# Antibody Fv variants against a TonB C-terminal domain protein

The target is a TonB C-terminal domain-containing protein from Pseudomonadota, and the sequence used may cover just one domain.

Target sequence: MLTALLAAVLIQTAPAPSPPPVVWAEPPRVETPPKALEAGASGSVVLRCVFMENGAATNCVVVSETPAGMGFGREAIRGVRTARAQPGQTGPREVRLNFSTR

Starting antibody Fv: VH: QVQLVQSGAEVKKPGASVKVSCKGSGYTFADHGIHWVRQAPGQRLEWIGEIYPGDGQIKYNQKFKGRVTLTVDISASTAYMELSSLRSEDTAVYYCARTDYGYDGNEGIAIWGQGTLVTVSS VL: DVVMTQSPLSLPVTPGEPASISCRSSQSLTFRDDDNYLNWYLQKPGQSPQLLIYGASNRASGVPDRFSGSGSGTDFTLKISRVEAEDVGVYYCMQDLYISDTFGQGTKVEIK

The site has two main parts. One runs from target Arg29 to Ala39, passing from a loop into a helix that carries Pro34, Lys35 and Glu38. The other spans a strand with Val62 and Glu65, a loop from Pro67 to Met70, and a helix bearing Arg74, Glu75, Arg78 and Arg81.

All structures and binding effects described here are computed predictions, not measurements. Binder residues are labelled VH or VL and numbered sequentially along each chain, without an antibody numbering scheme. Each mutant is built on and compared with the current lead, initially the starting Fv.

## 1. VL D35Q/I99W

VL Asp35 forms salt bridges with target Arg74 and Arg78, close to the like-charged Glu75. VL Ile99 rests against target Lys35, Glu38 and Ala39, with a backbone hydrogen bond to Glu38. Given D35Q/I99W, the mutant is expected to fall far short of the current lead in binding the target. No reliable bound pose emerges. Lost charge, added bulk or both could be responsible, and neither substitution is kept.

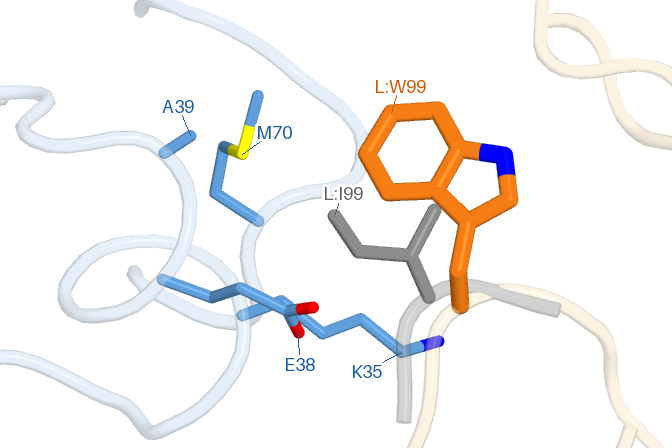
VL I99W is shown with the old side chain in gray, the new one in orange, and target Lys35, Glu38, Ala39 and Met70 in blue. Dashes in these pictures mark polar contacts in a single prediction; only those that persist from model to model count as bonds in the text.

## 2. VL R32Y

VL Arg32 lies against target Glu31 and forms salt bridges with it and Glu75. With R32Y, predicted affinity stays about where it was, and the lead is unchanged. In a shifted pose, the tyrosine hydrogen-bonds to target Arg29 and contacts Arg29, Glu31 and Arg78. These interactions may make up for the lost charge pairing.

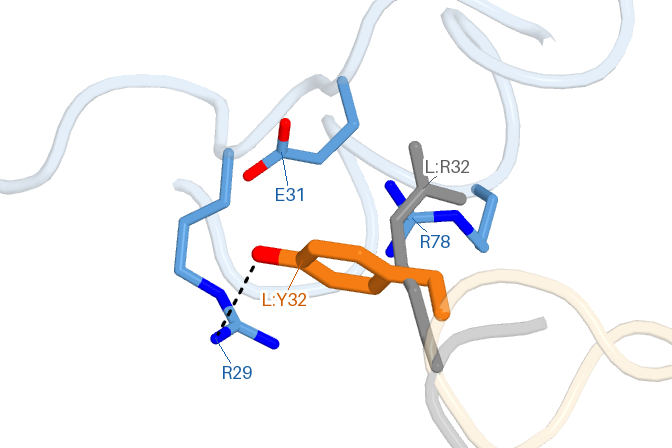
VL R32Y is shown beside target Arg29, Glu31 and Arg78, with the old binder laid onto the new pose.

## 3. VL D35E

This substitution lengthens VL Asp35, the partner of target Arg74 and Arg78, while preserving its charge. The D35E mutant is predicted to keep roughly the affinity of the current lead, which stays in place. The glutamate still pairs with target Arg78 and remains near Glu75, while VL Asp96 takes over the bridge to Arg74. That exchange probably leaves the arginines similarly satisfied.

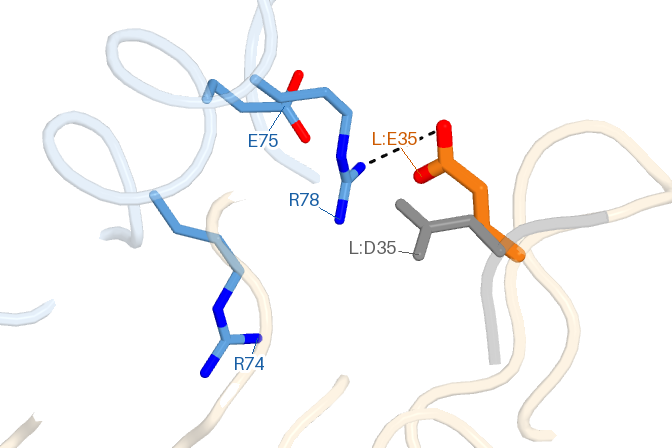
VL D35E is shown with target Arg74, Glu75 and Arg78.

## 4. VL D35W

Here a large, neutral aromatic group replaces the VL Asp35 carboxylate that bridges target Arg74 and Arg78. Given D35W, the mutant is expected to bind less well than the current lead, and it is set aside. The Fv cannot be placed with confidence. Since glutamate is tolerated, the likely problem is the missing negative charge, the size of the ring, or both.

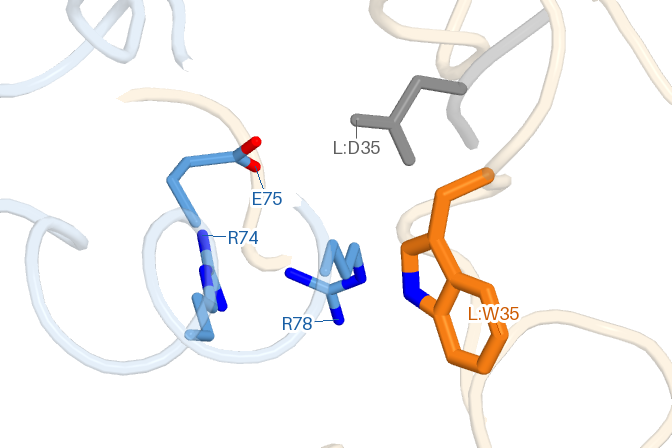
VL D35W is shown with target Arg74, Glu75 and Arg78.

## 5. VH T28Q

VH Thr28, in CDR-H1, has no persistent contact with the target. With T28Q, computed affinity is essentially unchanged, and the lead keeps its threonine. Glutamine finds no lasting partner either, which suggests that this position lies outside the working interface.

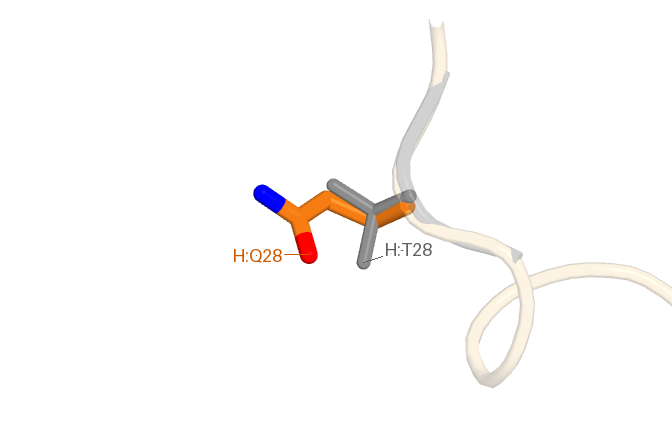
VH T28Q is shown with the old binder laid onto the new pose and no target residue near enough to draw.

## 6. VH E50H / VL Y37F

VH Glu50 only grazes target Gly69. VL Tyr37 sits against target Pro34 and Arg74 and hydrogen-bonds to Glu75. The E50H/Y37F mutant is predicted to roughly match the current lead in affinity and is not adopted.

The histidine remains marginal, while the phenylalanine keeps the ring contacts without the hydrogen bond. The pose moves, pairing VL Asp34 with target Arg78 and taking VH Tyr101 off target Arg74 and Ile77. The VL Tyr37 hydroxyl seems dispensable, at least in this combination.

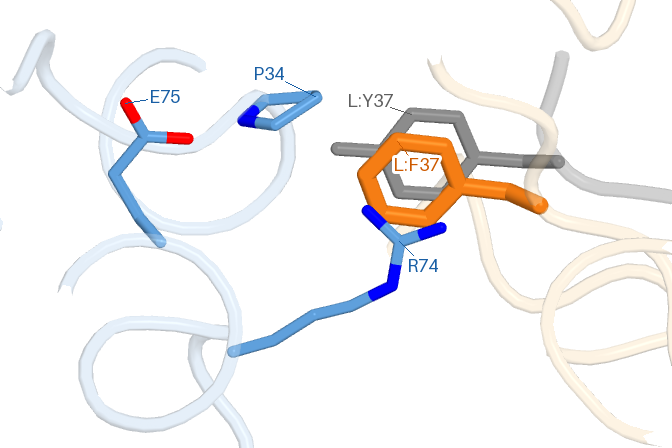
VL Y37F is shown with target Pro34, Arg74 and Glu75.

## 7. VH D31M / VL F31I

VH Asp31 brushes target Val62 and Val63, and VL Phe31 makes nonpolar contact with target Pro34 and Leu37. Given D31M/F31I, the mutant is expected to about equal the current lead in binding, so the lead stands.

The methionine just reaches target Val63, and the isoleucine holds Pro34 but loses Leu37. VH Asp55 and VH Lys59 gain hydrogen bonds to the target backbone at Ala68 and Gly69, possibly offsetting lost packing here and elsewhere.

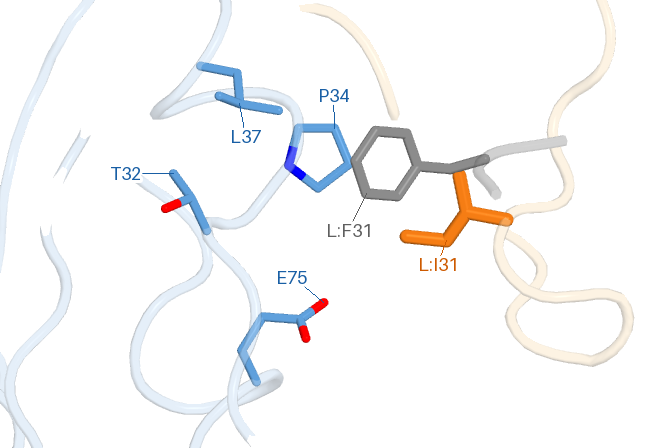
VL F31I is shown with target Thr32, Pro34, Leu37 and Glu75.

## 8. VL F31L

Leucine replaces the VL Phe31 ring that lies on target Pro34 and Leu37. With F31L, predicted affinity falls, and phenylalanine is retained. The leucine keeps only Pro34, and VL Tyr37 loses its own contact with that proline, although CDR-L1 gains interactions with target Arg74 and Arg78.

The isoleucine mutant also loses target Leu37, so that loss alone is a poor explanation. Weaker coverage of Pro34 may matter more, though the VH substitution accompanying isoleucine clouds the comparison.

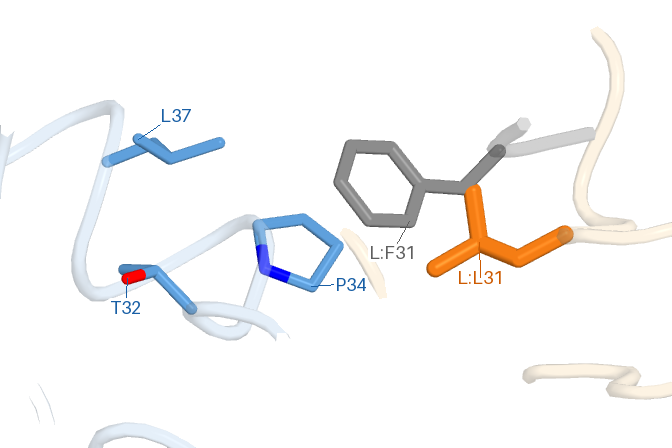
VL F31L is shown with target Thr32, Pro34 and Leu37.

## 9. VL D101E

VL Asp101, in CDR-L3, forms a salt bridge with target Lys35. The D101E mutant is predicted to lose affinity and is dropped. Its pose is too uncertain for contacts to be assigned. Because the charge is unchanged, the extra methylene is the likely difficulty, perhaps because this spot has little room for a longer side chain.

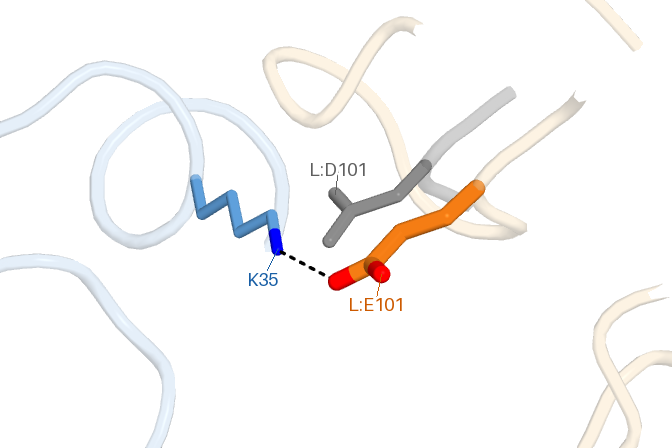
VL D101E is shown with target Lys35.

## 10. VH E107Q

VH Glu107, in CDR-H3, leans on target Arg74 without forming a salt bridge. Given E107Q, the mutant is expected to bind about as well as the current lead, which is retained. The glutamine has no consistent target contact, so the original one probably contributes little.

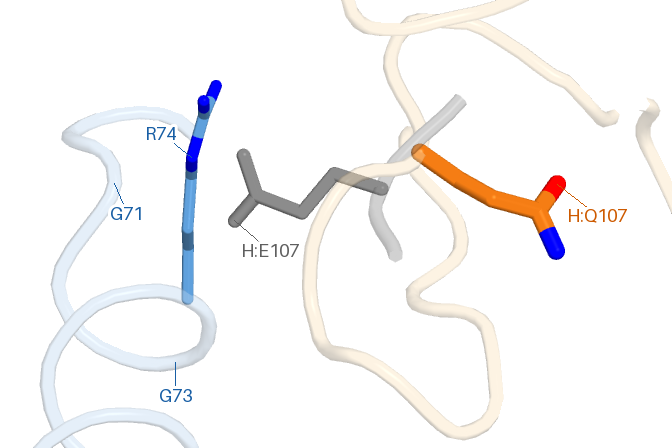
VH E107Q is shown with target Gly71, Gly73 and Arg74.

## 11. VH Y103E

VH Tyr103 lies in CDR-H3 and makes no sustained contact with the target. With Y103E, predicted affinity rises sharply, and this mutant becomes the current lead.

The glutamate has no stable partner either, but the pose shifts. VH Asp55 and VH Lys59 gain hydrogen bonds to the backbone of target Ala68 and Gly69, VH Tyr101 leaves target Val62 and Gly73, and VH Glu107 approaches the like-charged target Glu65. These contacts do not explain the gain, since the same hydrogen bonds appear in mutant 7. Longer-range attraction to the arginine-rich helix or a change in the loop's preferred shape may contribute.

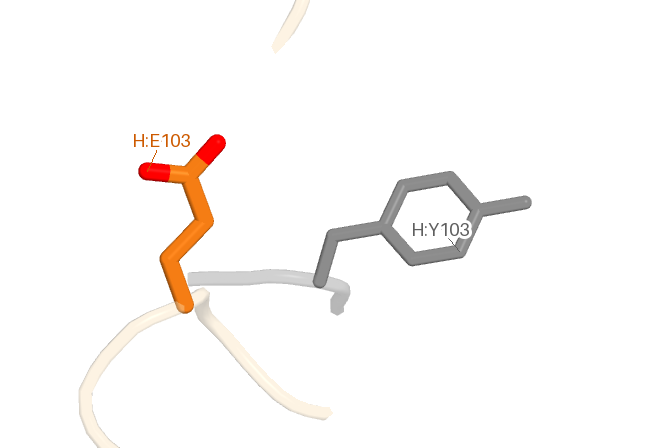
VH Y103E is shown with the old binder laid onto the new pose and no target residue near enough to draw.

## 12. VL D35A/L97D

In the current lead, VL Asp35 still bridges target Arg74 and Arg78, and VL Leu97 rests on target Pro34. The D35A/L97D mutant is predicted to lose a great deal of affinity and is discarded. No dependable pose results. Alanine removes a charge partner for the arginines, and aspartate puts a charge where a nonpolar group met the proline. Either could be costly, but their effects cannot be separated.

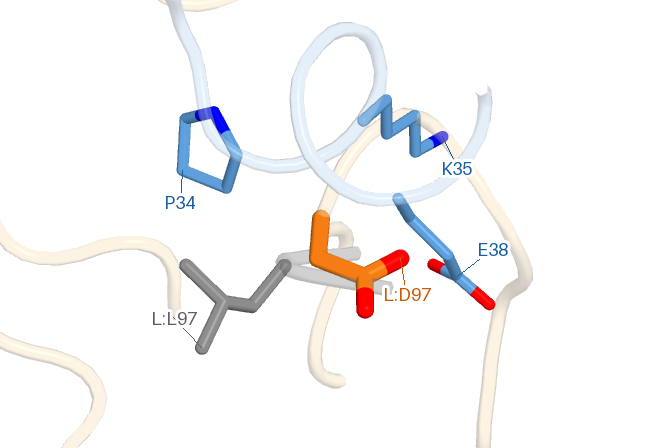
VL L97D is shown near target Pro34, Lys35 and Glu38, with the mutant laid onto the earlier design's pose.

## 13. VH Q57I

VH Gln57, in CDR-H2, now contacts target Pro67. Given Q57I, the mutant is expected to be about level with the current lead in binding and is not carried forward. Isoleucine meets the same proline, while VH Lys59 comes near the like-charged target Lys35. This loop contact appears to accept either a polar or a nonpolar side chain.

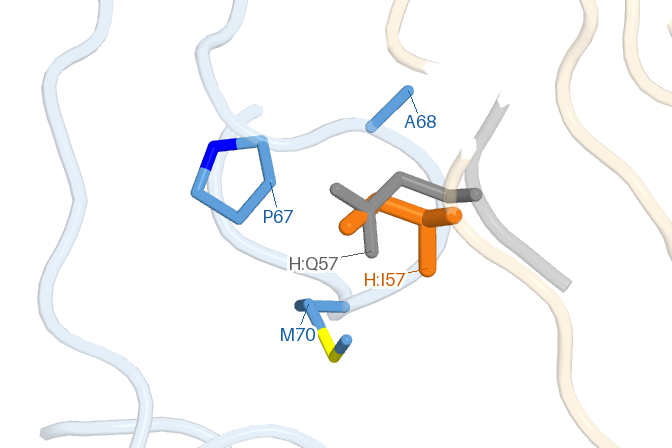
VH Q57I is shown with target Pro67, Ala68 and Met70.

## 14. VH N106D / VL I99T

VH Asn106 lies against target Arg74 and hydrogen-bonds to it. VL Ile99 contacts target Lys35 and Glu38, with a backbone hydrogen bond to the latter. With N106D/I99T, computed affinity falls steeply, and the lead is unchanged.

The complex cannot be modelled reliably. Threonine may offer too little nonpolar surface to the helix, or aspartate may upset the hydrogen bonding of the amide it replaces. Neither substitution is tested alone.

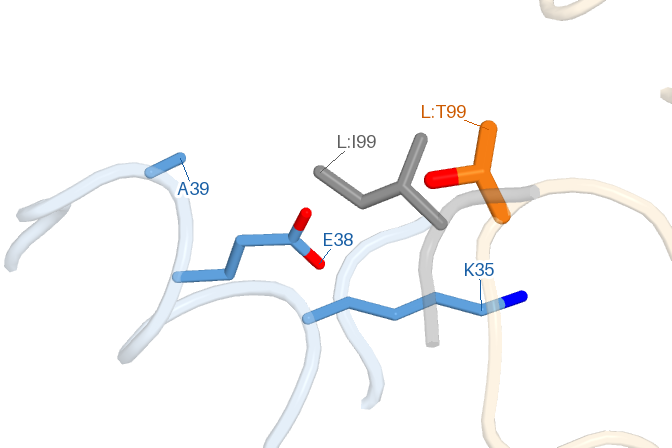
VL I99T is shown with target Lys35, Glu38 and Ala39.

## 15. VH G105Y

VH Gly105, in CDR-H3, makes only glancing contact with target Arg74 and Ile77. The G105Y mutant is predicted to gain affinity and becomes the current lead, with VH Y103E retained.

The new ring lies against target Val62, Gly73 and Arg74, a surface that VH Tyr101 covers in the starting Fv. Filling this patch between strand and helix plausibly explains the gain. In addition, VH Asp104 forms a salt bridge with target Arg81 and VL Asp96 gains a backbone hydrogen bond to target Lys35, while VL Tyr37 slips off target Pro34.

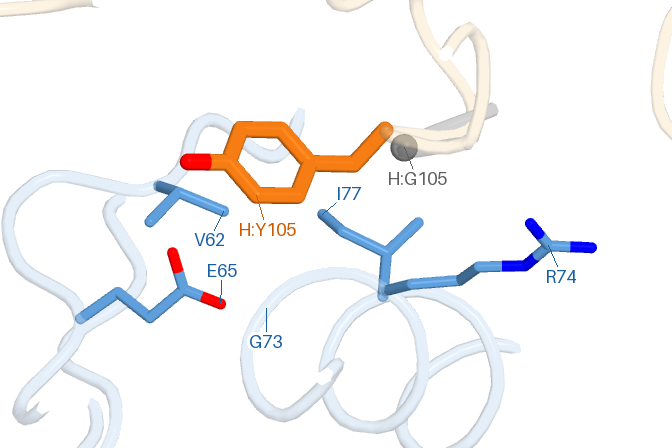
VH G105Y is shown with target Val62, Glu65, Gly73, Arg74 and Ile77.

## 16. VL D101N

A neutral amide of similar size replaces VL Asp101, the salt-bridge partner of target Lys35. Given D101N, the mutant is expected to roughly equal the current lead in binding, and the aspartate stays. Asparagine scarcely reaches the lysine. Together with the glutamate result in an earlier lead, this suggests that short length matters more here than charge.

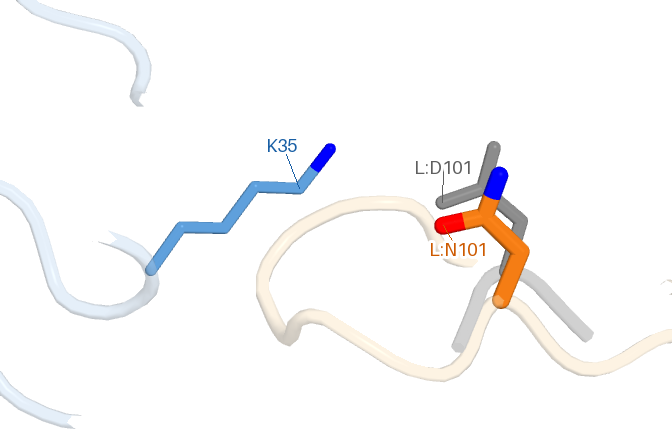
VL D101N is shown with target Lys35.

## 17. VH Y101E / VL L97Y

VH Tyr101 has no lasting target contact in the current lead, while VL Leu97 sits on target Pro34. With Y101E/L97Y, predicted affinity rises, and both substitutions are carried forward.

The glutamate finds no regular partner. VL Tyr97 covers target Pro34, and VL Tyr37 regains that proline as VL Tyr98 leaves it; the VL Asp96 hydrogen bond to target Lys35 is lost. Aromatic rings often stack well on proline, and a more acidic CDR-H3 may suit the basic helix, but neither substitution can be credited alone.

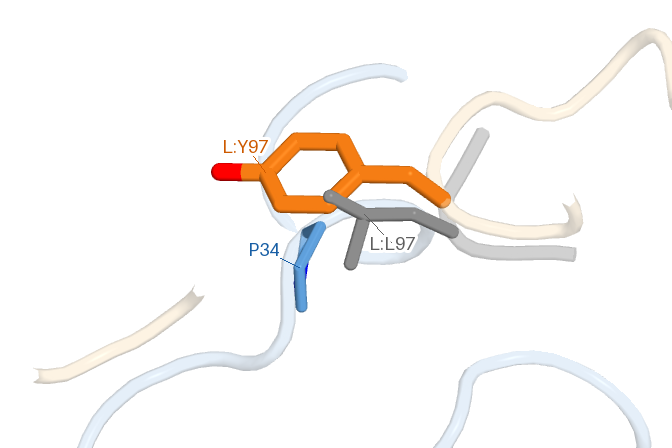
VL L97Y is shown with target Pro34.

## The resulting design

The best design overall is mutant 17, which carries VH Y101E/Y103E/G105Y and VL L97Y. It is predicted to bind far better than the starting Fv, and its interface is modelled with confidence.

Final sequence: VH: QVQLVQSGAEVKKPGASVKVSCKGSGYTFADHGIHWVRQAPGQRLEWIGEIYPGDGQIKYNQKFKGRVTLTVDISASTAYMELSSLRSEDTAVYYCARTDEGEDYNEGIAIWGQGTLVTVSS VL: DVVMTQSPLSLPVTPGEPASISCRSSQSLTFRDDDNYLNWYLQKPGQSPQLLIYGASNRASGVPDRFSGSGSGTDFTLKISRVEAEDVGVYYCMQDYYISDTFGQGTKVEIK

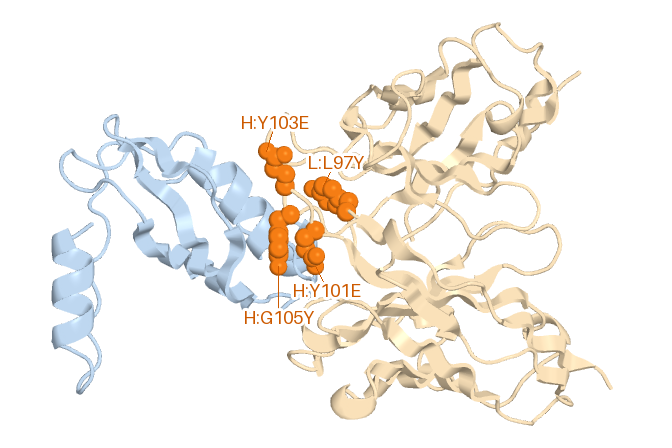
The whole final complex is shown with the target in pale blue, the binder in pale orange, and side chains that differ from the start as orange spheres.

## What the target wants from a binder

Along the target's arginine-rich helix, the predictions favor acidic and polar partners. VL Asp35 pairs with Arg74 and Arg78, VL Asp34 with Arg78 and VH Asp104 with Arg81, while VH Asn106 hydrogen-bonds to Arg74. The clearest individual preferences are in CDR-H3: tyrosine at VH 105, covering target Val62 and Gly73, and glutamate at VH 103, despite its lack of steady contact.

Around target Pro34, the favored design places aromatic rings at VL 31, 37 and 97, with the nonpolar VL Ile99 against target Lys35, Glu38 and Ala39. A short side chain, aspartate or asparagine, suits VL 101. CDR-H2 holds the target's Pro67 to Met70 loop through packing and hydrogen bonds to its backbone. VH 28, 57 and 107 and VL 32 tolerate the alternatives tried.

The predictions argue against tryptophan at VL 35, leucine at VL 31 and glutamate at VL 101. On the less specific evidence of paired substitutions, they also favor leaving VL 35 acidic, keeping isoleucine at VL 99, and avoiding aspartate at VL 97 and VH 106. Negative charge appears to help only at particular positions, alongside preserved nonpolar packing on the target's Pro34 helix.